# Side-chain edits in a helical minibinder against FliT

A tryptophan, the only one in the sequence, stood at one end of the binding site on FliT, a flagella biosynthesis regulatory protein from Enterobacterales. From this ring the site ran along several helices, mixing nonpolar side chains with charged ones. A 67-residue minibinder of three helices was modelled against this surface and edited in steps, each made on the best design so far and compared with it. All structures and effects on binding were computed predictions, and none was measured.

Target sequence: MEANLGLLQHYQQLLATSTAMLVLTKSGRWDELIAYEVDYLSAVEKLTRFQDASEIAPHLQAQIRPILKQILDNEVELKALLNQRMEELRALVGQTSRQHNLNAAYGRLSGNILFPNDL

Starting binder sequence: MTMKEIRKAQKAMVAKLKAKGEPPTFEEQLELIELTIEIKTVKNEDGKDPYDSAYEGIEKLRKKFFN

In silico complex, binder last:
């Protein structure tokens, strides 16, 4: 009984962390994302070990299903956004290297991405 | 790199950027994202990594609930 209540709370917390990571990724707040990712991995590992050790009541499974679905959907979107941004940055870094040679002659401005507040 | 090494590099980069107090350059942003993607794909010598193990655990849970 008590273990079942703790399990639902762990899934709810995992969803909250997953949702925060997605928001941070969309906002380009990569340093904050990394801190959340460490906590996320730890929570997933704990949850999978707990699941291997016990059976889950059917009514609890029904409550967990929508939460787990959203977590998995968030992971798909997060991976897509990360890969897209990585490709964009790789192009910009390569473009900046070639443009560095030209900047001495042409004086163009480089673009930057700003972190809120703490940057 | 191992999972532990990647996590250390991530934390070091975050601390550096916070201490710097300036917006990250494109190169710094790229390094952060590459580390984040690598942690999702890193594999141990036995072909299993902690991140893949965690996602395999999530898929196991998904199959248990959605079968």
């Amino acid at each position: 009984m008590e273990a079942n209540l703790g399990l639902l709370q762990h899934y709810q917390q995992l969803l909250a962390t997953s949702t925060a990571m997605l928001v941070l990724t969309k906002s380009g707040r990569w340093d904050e994302l990394i801190a959340y990712e460490v906590d996320y991995l730890s929570a997933v590992e704990k949850l999978t070990r707990f699941q291997d050790a016990s059976e889950i009541a059917p009514h609890l499974q029904a409550q967990i299903r929508p939460i787990l679905k959203q977590i998995l959907d968030n992971e798909v979107e997060l991976k897509a956004l990360l890969n897209q941004r990585m490709e964009e940055l790789r192009a910009l870094v390569g473009q900046t290297s070639r443009q560095h040679n030209l900047n001495a002659a042409y004086g163009r401005l480089s673009g930057n991405i700003l972190f809120p507040n703490d940057l | 790199m191992t999972m532990k090494e990647i996590r250390k590099a991530q934390k070091a980069m975050v601390a550096k950027l916070k201490a710097k107090g300036e917006p990250p350059t494109f190169e710094e942003q790229l390094e952060l994202i590459e580390l984040t993607i690598e942690i999702k794909t890193v594999k141990n010598e036995d072909g299993k990594d902690p991140y893949d193990s965690a996602y395999e655990g999530i898929e196991k849970l998904r199959k248990k609930f959605f079968n």

In the starting model, the binder's first helix lay against target Asp31, Ile34 and Leu41. Its second met target Trp30 and the stretch from Glu75 to Val93, while its third reached target Val44, Leu68 and Leu72.

## Step 1: T36K

Binder Thr36, in the second helix, rested against target Leu82. In the T36K variant, the predicted interaction with the target was weakened, and the edit was dropped. The variant could not be placed reliably, so its contacts were unknown. A long, charged side chain may have been hard to bury beside the leucine.

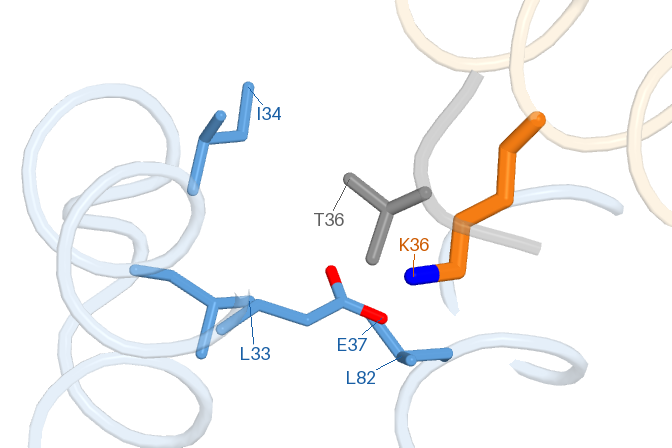
T36K laid onto the earlier pose, with the old side chain in gray, the new one in orange, and target Leu33, Ile34, Glu37 and Leu82 in blue. These views use one predicted model apiece and draw its polar contacts as dashes; the text goes by what most predictions agree on, which may be fewer bonds.

## Step 2: F26W+E34P+T36I

Along the binder's second helix, Phe26 touched target Leu89 and Leu92, Glu34 met target Met86 and paired with Arg90, and Thr36 touched target Leu82. The short version for F26W+E34P+T36I: much better predicted binding. All three edits were carried forward.

Binder Trp26 kept both leucine contacts, and Pro34 stayed on target Met86 without the salt bridge. Binder Ile36 now spanned target Leu33, Ile34, Glu37 and Leu82. A larger, wholly nonpolar side chain plausibly filled this space better than threonine, although no edit was tested separately.

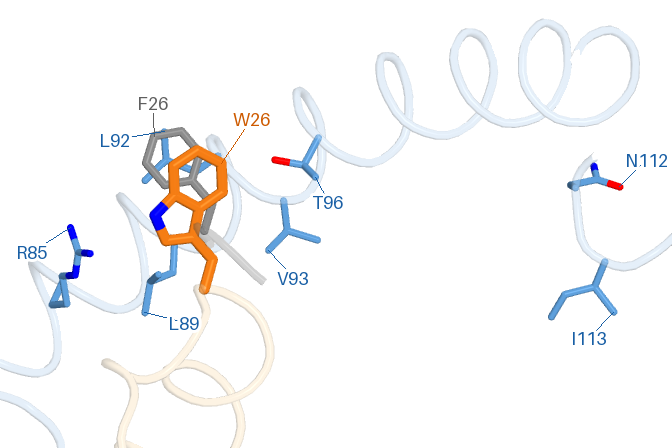
F26W beside target Arg85, Leu89, Leu92 and Val93.

## Step 3: L32V+I58A+F65L

Binder Leu32 lay on target Trp30. In the binder's third helix, Ile58 touched target Tyr40 and Val44, and Phe65 sat among target Ile56, Gln61, Ile64, Arg65 and Leu68. Given L32V+I58A+F65L, modelled binding dropped sharply, and the variant was set aside.

The pose shifted, binder Val32 moved to target Ile34, and neither Ala58 nor Leu65 held a lasting contact. Shrinking three nonpolar side chains together probably removed too much packing.

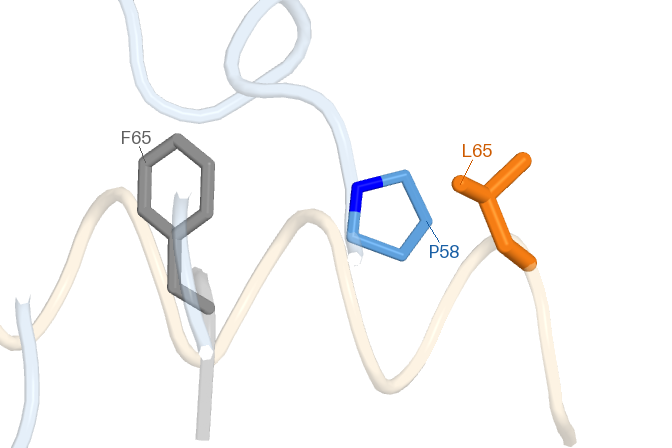
F65L near target Pro58, with the old binder laid onto the new pose.

## Step 4: I36H+K40Q+R62H

Binder Ile36 bridged target Leu33, Ile34, Glu37 and Leu82, binder Lys40 formed a salt bridge with target Glu75, and binder Arg62 leaned on target Leu72. In the I36H+K40Q+R62H variant, the computed interaction was greatly weakened, and none of the edits was kept.

In an altered pose, His36 hydrogen-bonded to target Glu37, Gln40 moved to target Leu82 and Met86, and His62 lay along target Arg65 to Leu72. Losing both the nonpolar bridge and the charge pair may have outweighed these contacts.

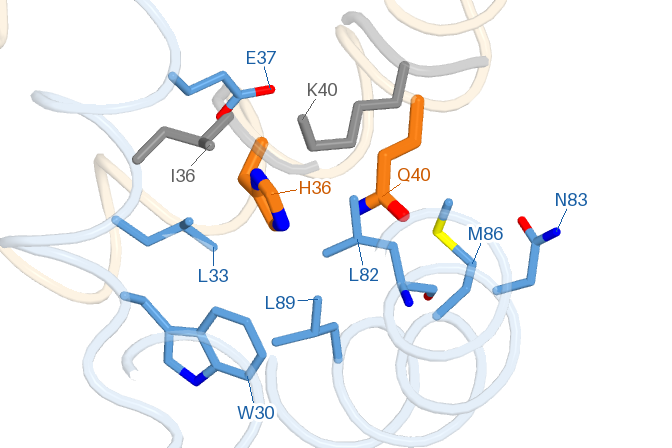
I36H and K40Q among target Trp30, Leu33, Glu37, Leu82 and Met86, with the old binder laid onto the new pose.

## Step 5: I33T+I39S+F66Y

Binder Ile33 nestled among target Trp30, Leu82, Arg85 and Met86. Binder Ile39 touched target Leu41, and binder Phe66 met target Arg65, Leu68 and Lys69. In short, I33T+I39S+F66Y was expected to bind worse, and it was not retained.

The binder shifted, with Thr33 keeping only target Leu82 and Met86, Ser39 hydrogen-bonding to target Glu37, and Tyr66 finding no stable partner. Each edit added a hydroxyl, which could have been costly in largely nonpolar surroundings.

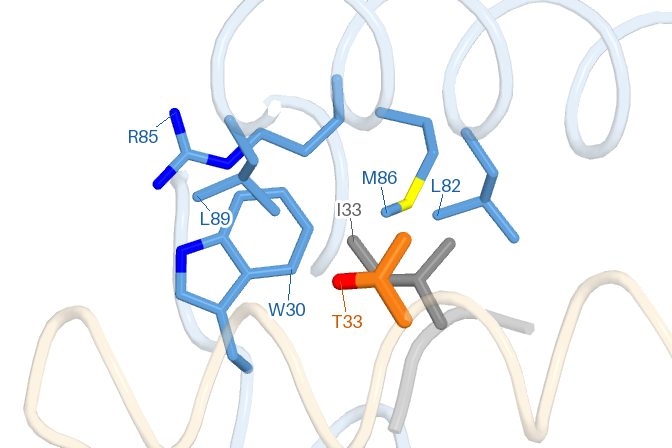
I33T among target Trp30, Leu82, Arg85, Met86 and Leu89.

## Step 6: K40H

Binder Lys40, late in the second helix, was paired with target Glu75. Given K40H, predicted binding rose, and this became the best design so far.

His40 hydrogen-bonded to target Glu37 and Glu75, packed against target Tyr40, Leu78 and Lys79, and made a backbone hydrogen bond with that lysine. The compact ring, with its two nitrogens, seemed to suit a gap between two acids, linking them while offering a flat face for packing.

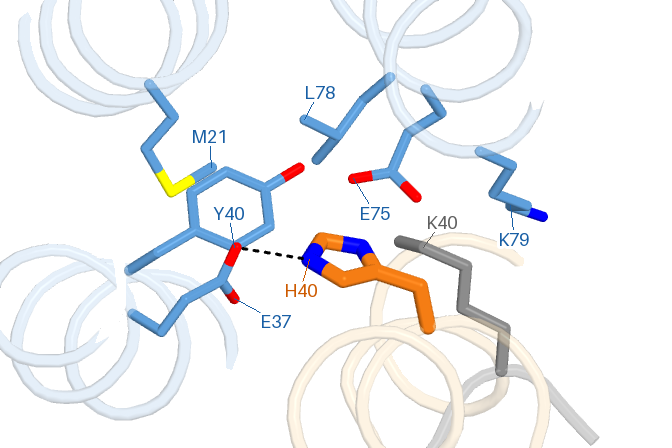
K40H among target Glu37, Tyr40, Glu75, Leu78 and Lys79.

## Step 7: I58V

Binder Ile58, in the third helix, now touched target Val44 alone. In the I58V variant, the modelled interaction was greatly weakened, so isoleucine stayed.

Val58 reached more target residues (Val44, Leu68, Ile71 and Leu72), but the binder moved and lost distant contacts at target Trp30 and Leu89. The local contacts did not explain so large a loss. The longer side chain may have helped set how the whole binder sat.

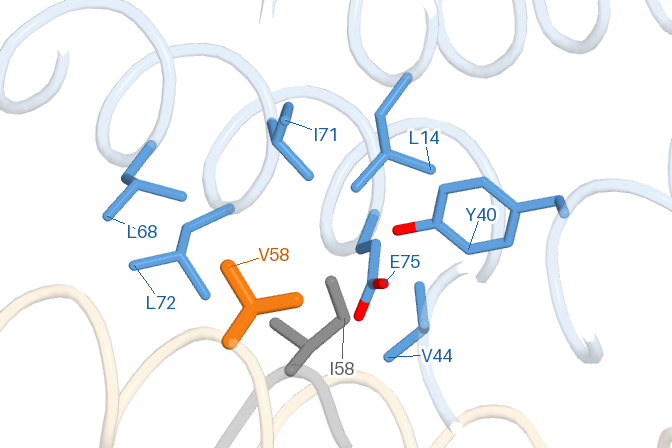
I58V among target Tyr40, Val44, Leu68, Ile71 and Leu72.

## Step 8: D52E

Binder Asp52, in the loop before the third helix, only grazed target Leu41. The short version for D52E: worse predicted binding. The edit was discarded.

Glu52 brushed target Leu72 in a changed pose, and the binder's first helix exchanged several contacts. Why one extra methylene at so peripheral a position should have moved the binder was unclear.

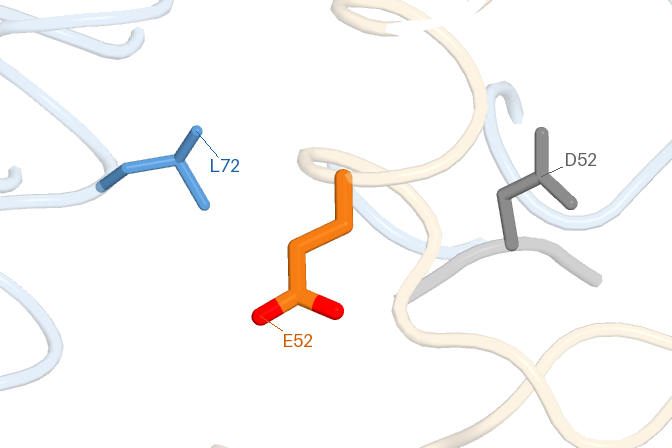
D52E near target Leu72, with the old binder laid onto the new pose.

## Step 9: I37L+Y55D+I58L

Binder Ile37 touched target Leu82, binder Tyr55 skimmed target Lys79, and binder Ile58 met target Val44. Given I37L+Y55D+I58L, computed binding stayed about level, leaving the best design so far unchanged.

Leu37 added target Lys79, and Leu58 added target Leu72 and Glu75. Asp55 formed a salt bridge with target Lys79 but also approached the like charge of Glu75, so attraction and repulsion may have cancelled. Leucine, unlike valine, preserved the volume at position 58.

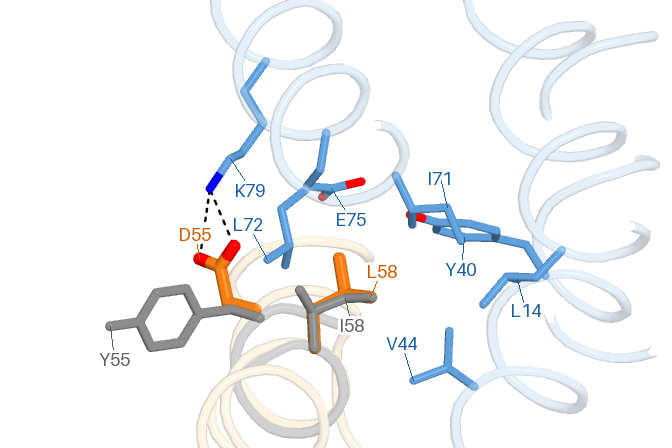
I58L and Y55D near target Val44, Leu72, Glu75 and Lys79.

## Step 10: I37L+K60A+F65L

Binder Ile37 lay on target Leu82, and binder Lys60 scarcely reached target Thr48. Binder Phe65 filled a pocket that included target Tyr11, Ile56, Ile64 and Leu68. In the I37L+K60A+F65L variant, the predicted interaction was weakened, and the edits were left behind.

Leu37 again touched target Lys79 and Leu82, but Ala60 and Leu65 made no persistent contact, and binder Lys64 left target Gln51 and Ile56. The vacated pocket was the likeliest cause, though this step did not isolate it.

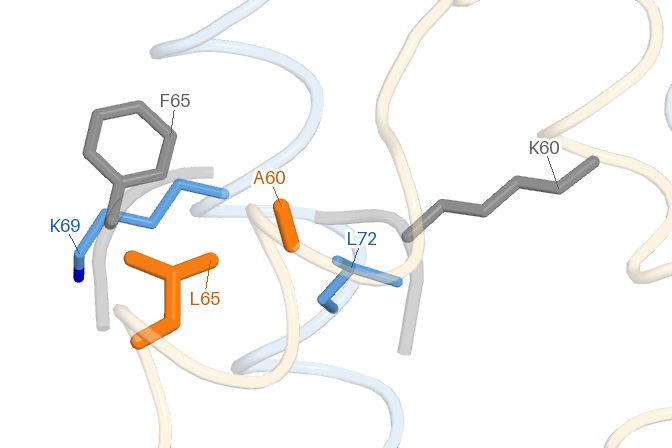
F65L and K60A with target Lys69 and Leu72, the old binder laid onto the new pose.

## Step 11: W26E+I39A+D52L

Binder Trp26 touched target Leu89, Leu92, Pro116 and Asn117. Binder Ile39 rested on target Leu41, which binder Asp52 only brushed. In brief, W26E+I39A+D52L was predicted to bind better, and it became the best design so far.

Glu26 kept only target Leu89, Ala39 still met target Leu41, and Leu52 settled on target Thr48. Binder Gln10 also gained a hydrogen bond to target Glu37. The large ring was evidently dispensable here, and either the smaller residue at 39 or the nonpolar loop contact may have improved the fit.

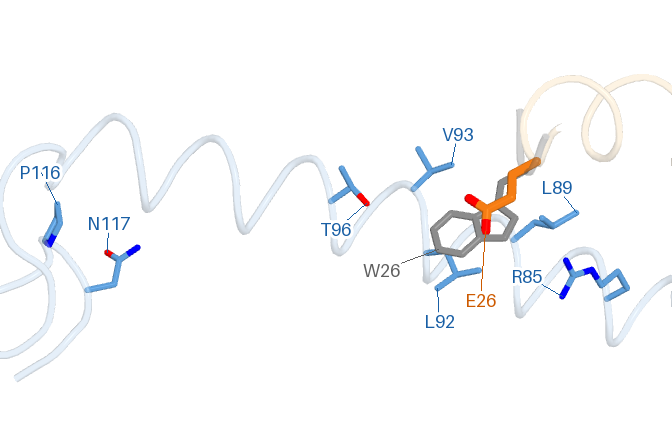
W26E beside target Arg85, Leu89, Leu92, Pro116 and Asn117.

## Step 12: A39Q

Binder Ala39 faced target Leu41 from the second helix. Given A39Q, modelled binding dropped, and alanine was retained.

Gln39 touched the same leucine, but the hydrogen bond from binder Gln10 to target Glu37 disappeared, as did the contact between binder Leu52 and target Thr48. The longer, polar side chain perhaps disturbed that fit without forming a bond of its own.

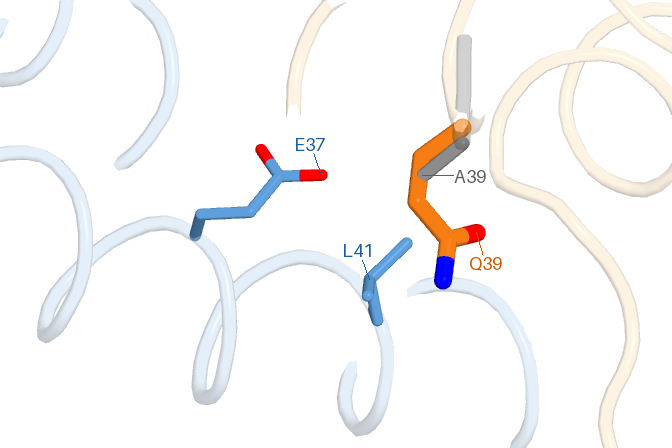
A39Q beside target Glu37 and Leu41.

## Step 13: K60F

Binder Lys60, in the third helix, made only glancing contact with target Thr48, Gln51 and Asp52. In the K60F variant, the computed interaction was roughly preserved, and the edit was not adopted.

Phe60 packed against all three, while binder Leu61 lost target Thr48. An aromatic ring probably had little to gain from covering so polar a patch.

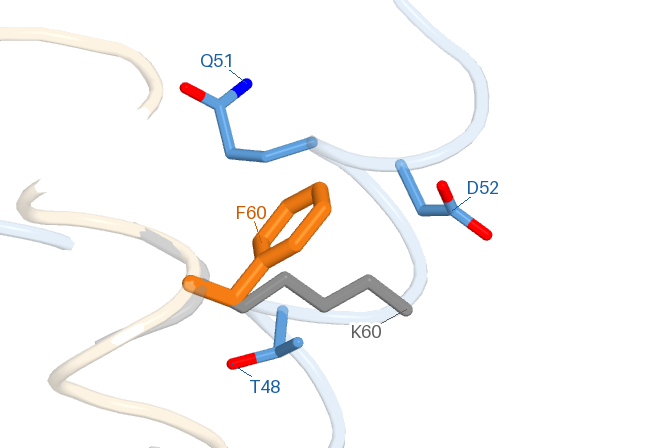
K60F beside target Thr48, Gln51 and Asp52.

## Step 14: Q10S+I36Y+A39L

Binder Gln10 touched target Ile34 and hydrogen-bonded to Glu37. Binder Ile36 spanned target Leu33, Ile34, Glu37 and Leu82, and binder Ala39 met target Leu41. The short version for Q10S+I36Y+A39L: much worse predicted binding. The variant was rejected.

Ser10 lost the hydrogen bond and hardly reached target Ile34. Tyr36 kept its neighbours and bonded to the backbone of target Trp30 and Ile34, while Leu39 added target Glu37. Several first-helix contacts vanished, suggesting that the added bulk, the shorter serine or both had loosened that helix.

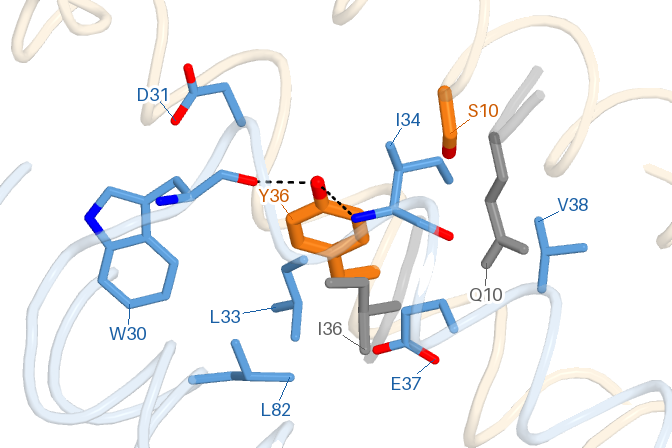
I36Y and Q10S among target Trp30, Leu33, Ile34, Glu37 and Leu82.

## Step 15: V14W+Q29Y+L52Y

Binder Val14 touched target Ile34 and Ala35, binder Gln29 hydrogen-bonded to target Trp30 and Arg85, and binder Leu52 lay on target Thr48. Given V14W+Q29Y+L52Y, expected binding fell steeply, and no edit was carried forward.

Trp14 added target Val38, and Tyr52 stayed on target Thr48. Tyr29 still lay against target Trp30 and Leu89 but made neither hydrogen bond. That loss was a plausible cause, as was crowding by three large rings.

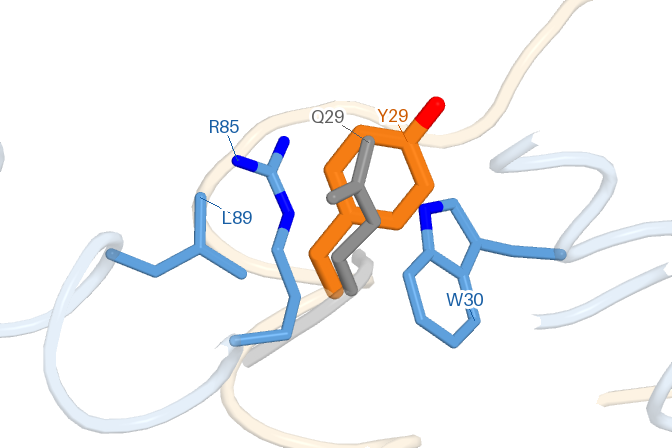
Q29Y beside target Trp30, Arg85 and Leu89.

## Step 16: A54V

Binder Ala54, early in the third helix, lightly touched target Tyr40, Leu41 and Glu75. In the A54V variant, the predicted interaction was essentially preserved, and alanine remained.

Val54 packed against target Tyr40 and Leu41. That leucine gained binder Met3 and Arg7 but lost binder Ala39, so the packing appeared to be redistributed to little net effect.

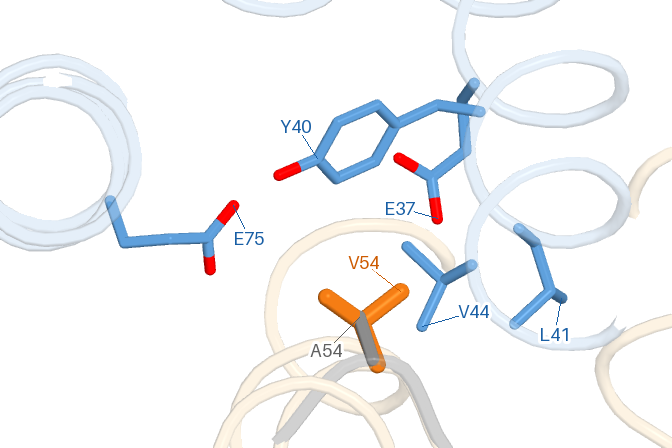
A54V among target Tyr40, Leu41, Val44 and Glu75.

## Step 17: F65Q

Binder Phe65 sat among target Tyr11, Ile56, Gln61, Ile64 and Leu68, with a backbone hydrogen bond to target Arg65. Put briefly, F65Q gave worse modelled binding and was dropped.

The pose changed, and Gln65 merely skirted target Pro58 and Gln61. A polar amide presumably could not replace the ring in this mostly nonpolar pocket, a reading consistent with both variants that carried leucine there.

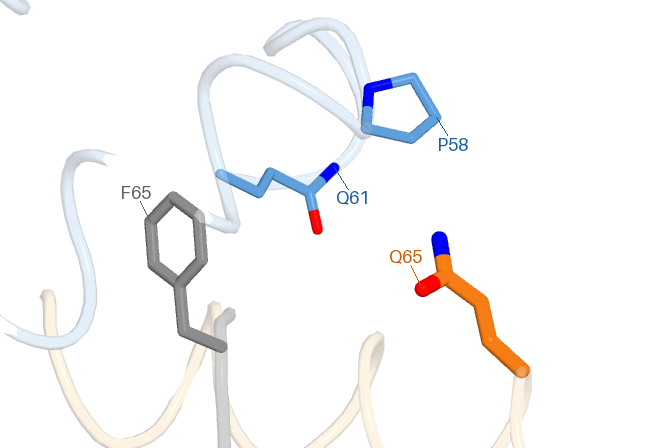
F65Q near target Pro58 and Gln61, with the old binder laid onto the new pose.

## Step 18: M13R+E26D+K64R

Binder Met13 touched target Ile34, and binder Glu26 touched target Leu89. Binder Lys64 lay on target Gln51 and bonded to the backbone of target Ser54. Given M13R+E26D+K64R, predicted binding stayed about level, and the edits were not taken up.

Arg13 nearly lost target Ile34, while Asp26 gained a salt bridge with target Arg85. Arg64 paired with target Asp52 and bonded to the backbone of target Leu47, Thr48 and Phe50. These polar contacts may only have repaid the lost packing and the cost of displacing water.

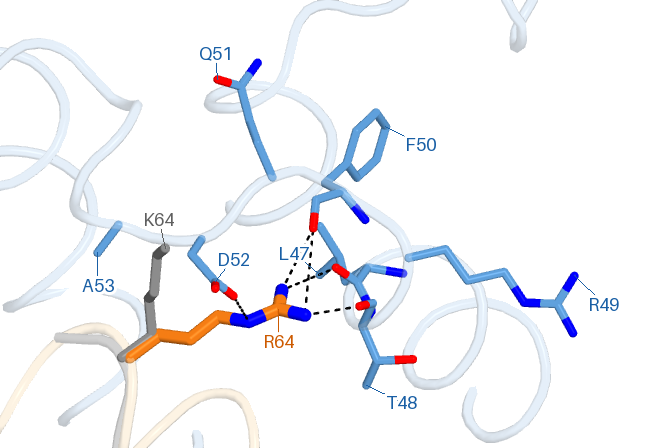
K64R beside target Leu47, Thr48, Phe50, Gln51 and Asp52.

## The resulting design and the preferences of FliT

The best design overall came from step 11. It differed from the start by F26E+E34P+T36I+I39A+K40H+D52L and was predicted to bind far better, with a confidently modelled interface.

Final binder sequence: MTMKEIRKAQKAMVAKLKAKGEPPTEEEQLELIPLIIEAHTVKNEDGKDPYLSAYEGIEKLRKKFFN

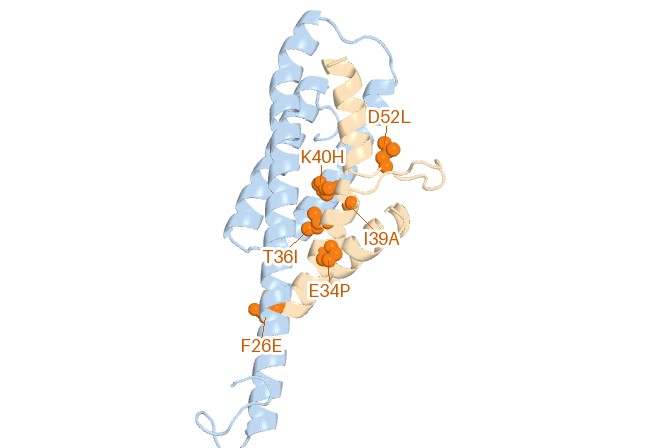
The whole final complex, with the target in pale blue, the binder in pale orange and the side chains that differ from the start as orange spheres.

At the centre of the site, the predictions favored histidine at binder position 40, linking target Glu37 and Glu75; this was the only gain traced to a single edit. Nearby, the better designs carried isoleucine at 36, between target Leu33 and Leu82, and alanine at 39, facing target Leu41. Around target Trp30, they kept a hydrogen-bonding glutamine at binder position 29 and a nonpolar isoleucine at 33, although the support for both came from combined edits.

Along the binder's third helix, the predictions favored an aliphatic side chain of isoleucine's size at 58, against target Val44, and phenylalanine at 65, in the pocket lined by target Tyr11, Ile56, Ile64 and Leu68. Extra packing at binder positions 54 and 60 brought no clear predicted benefit, nor did the variants that added peripheral salt bridges.

Single edits argued against lysine at binder position 36, glutamine at 39 or 65, glutamate at 52 and, most strongly, valine at 58. Combined edits also cast doubt on histidine or tyrosine at 36, tyrosine at 29 and leucine at 65. Overall, the predictions favored nonpolar side chains matched in size to their pockets, with polar groups placed where they could link two target residues.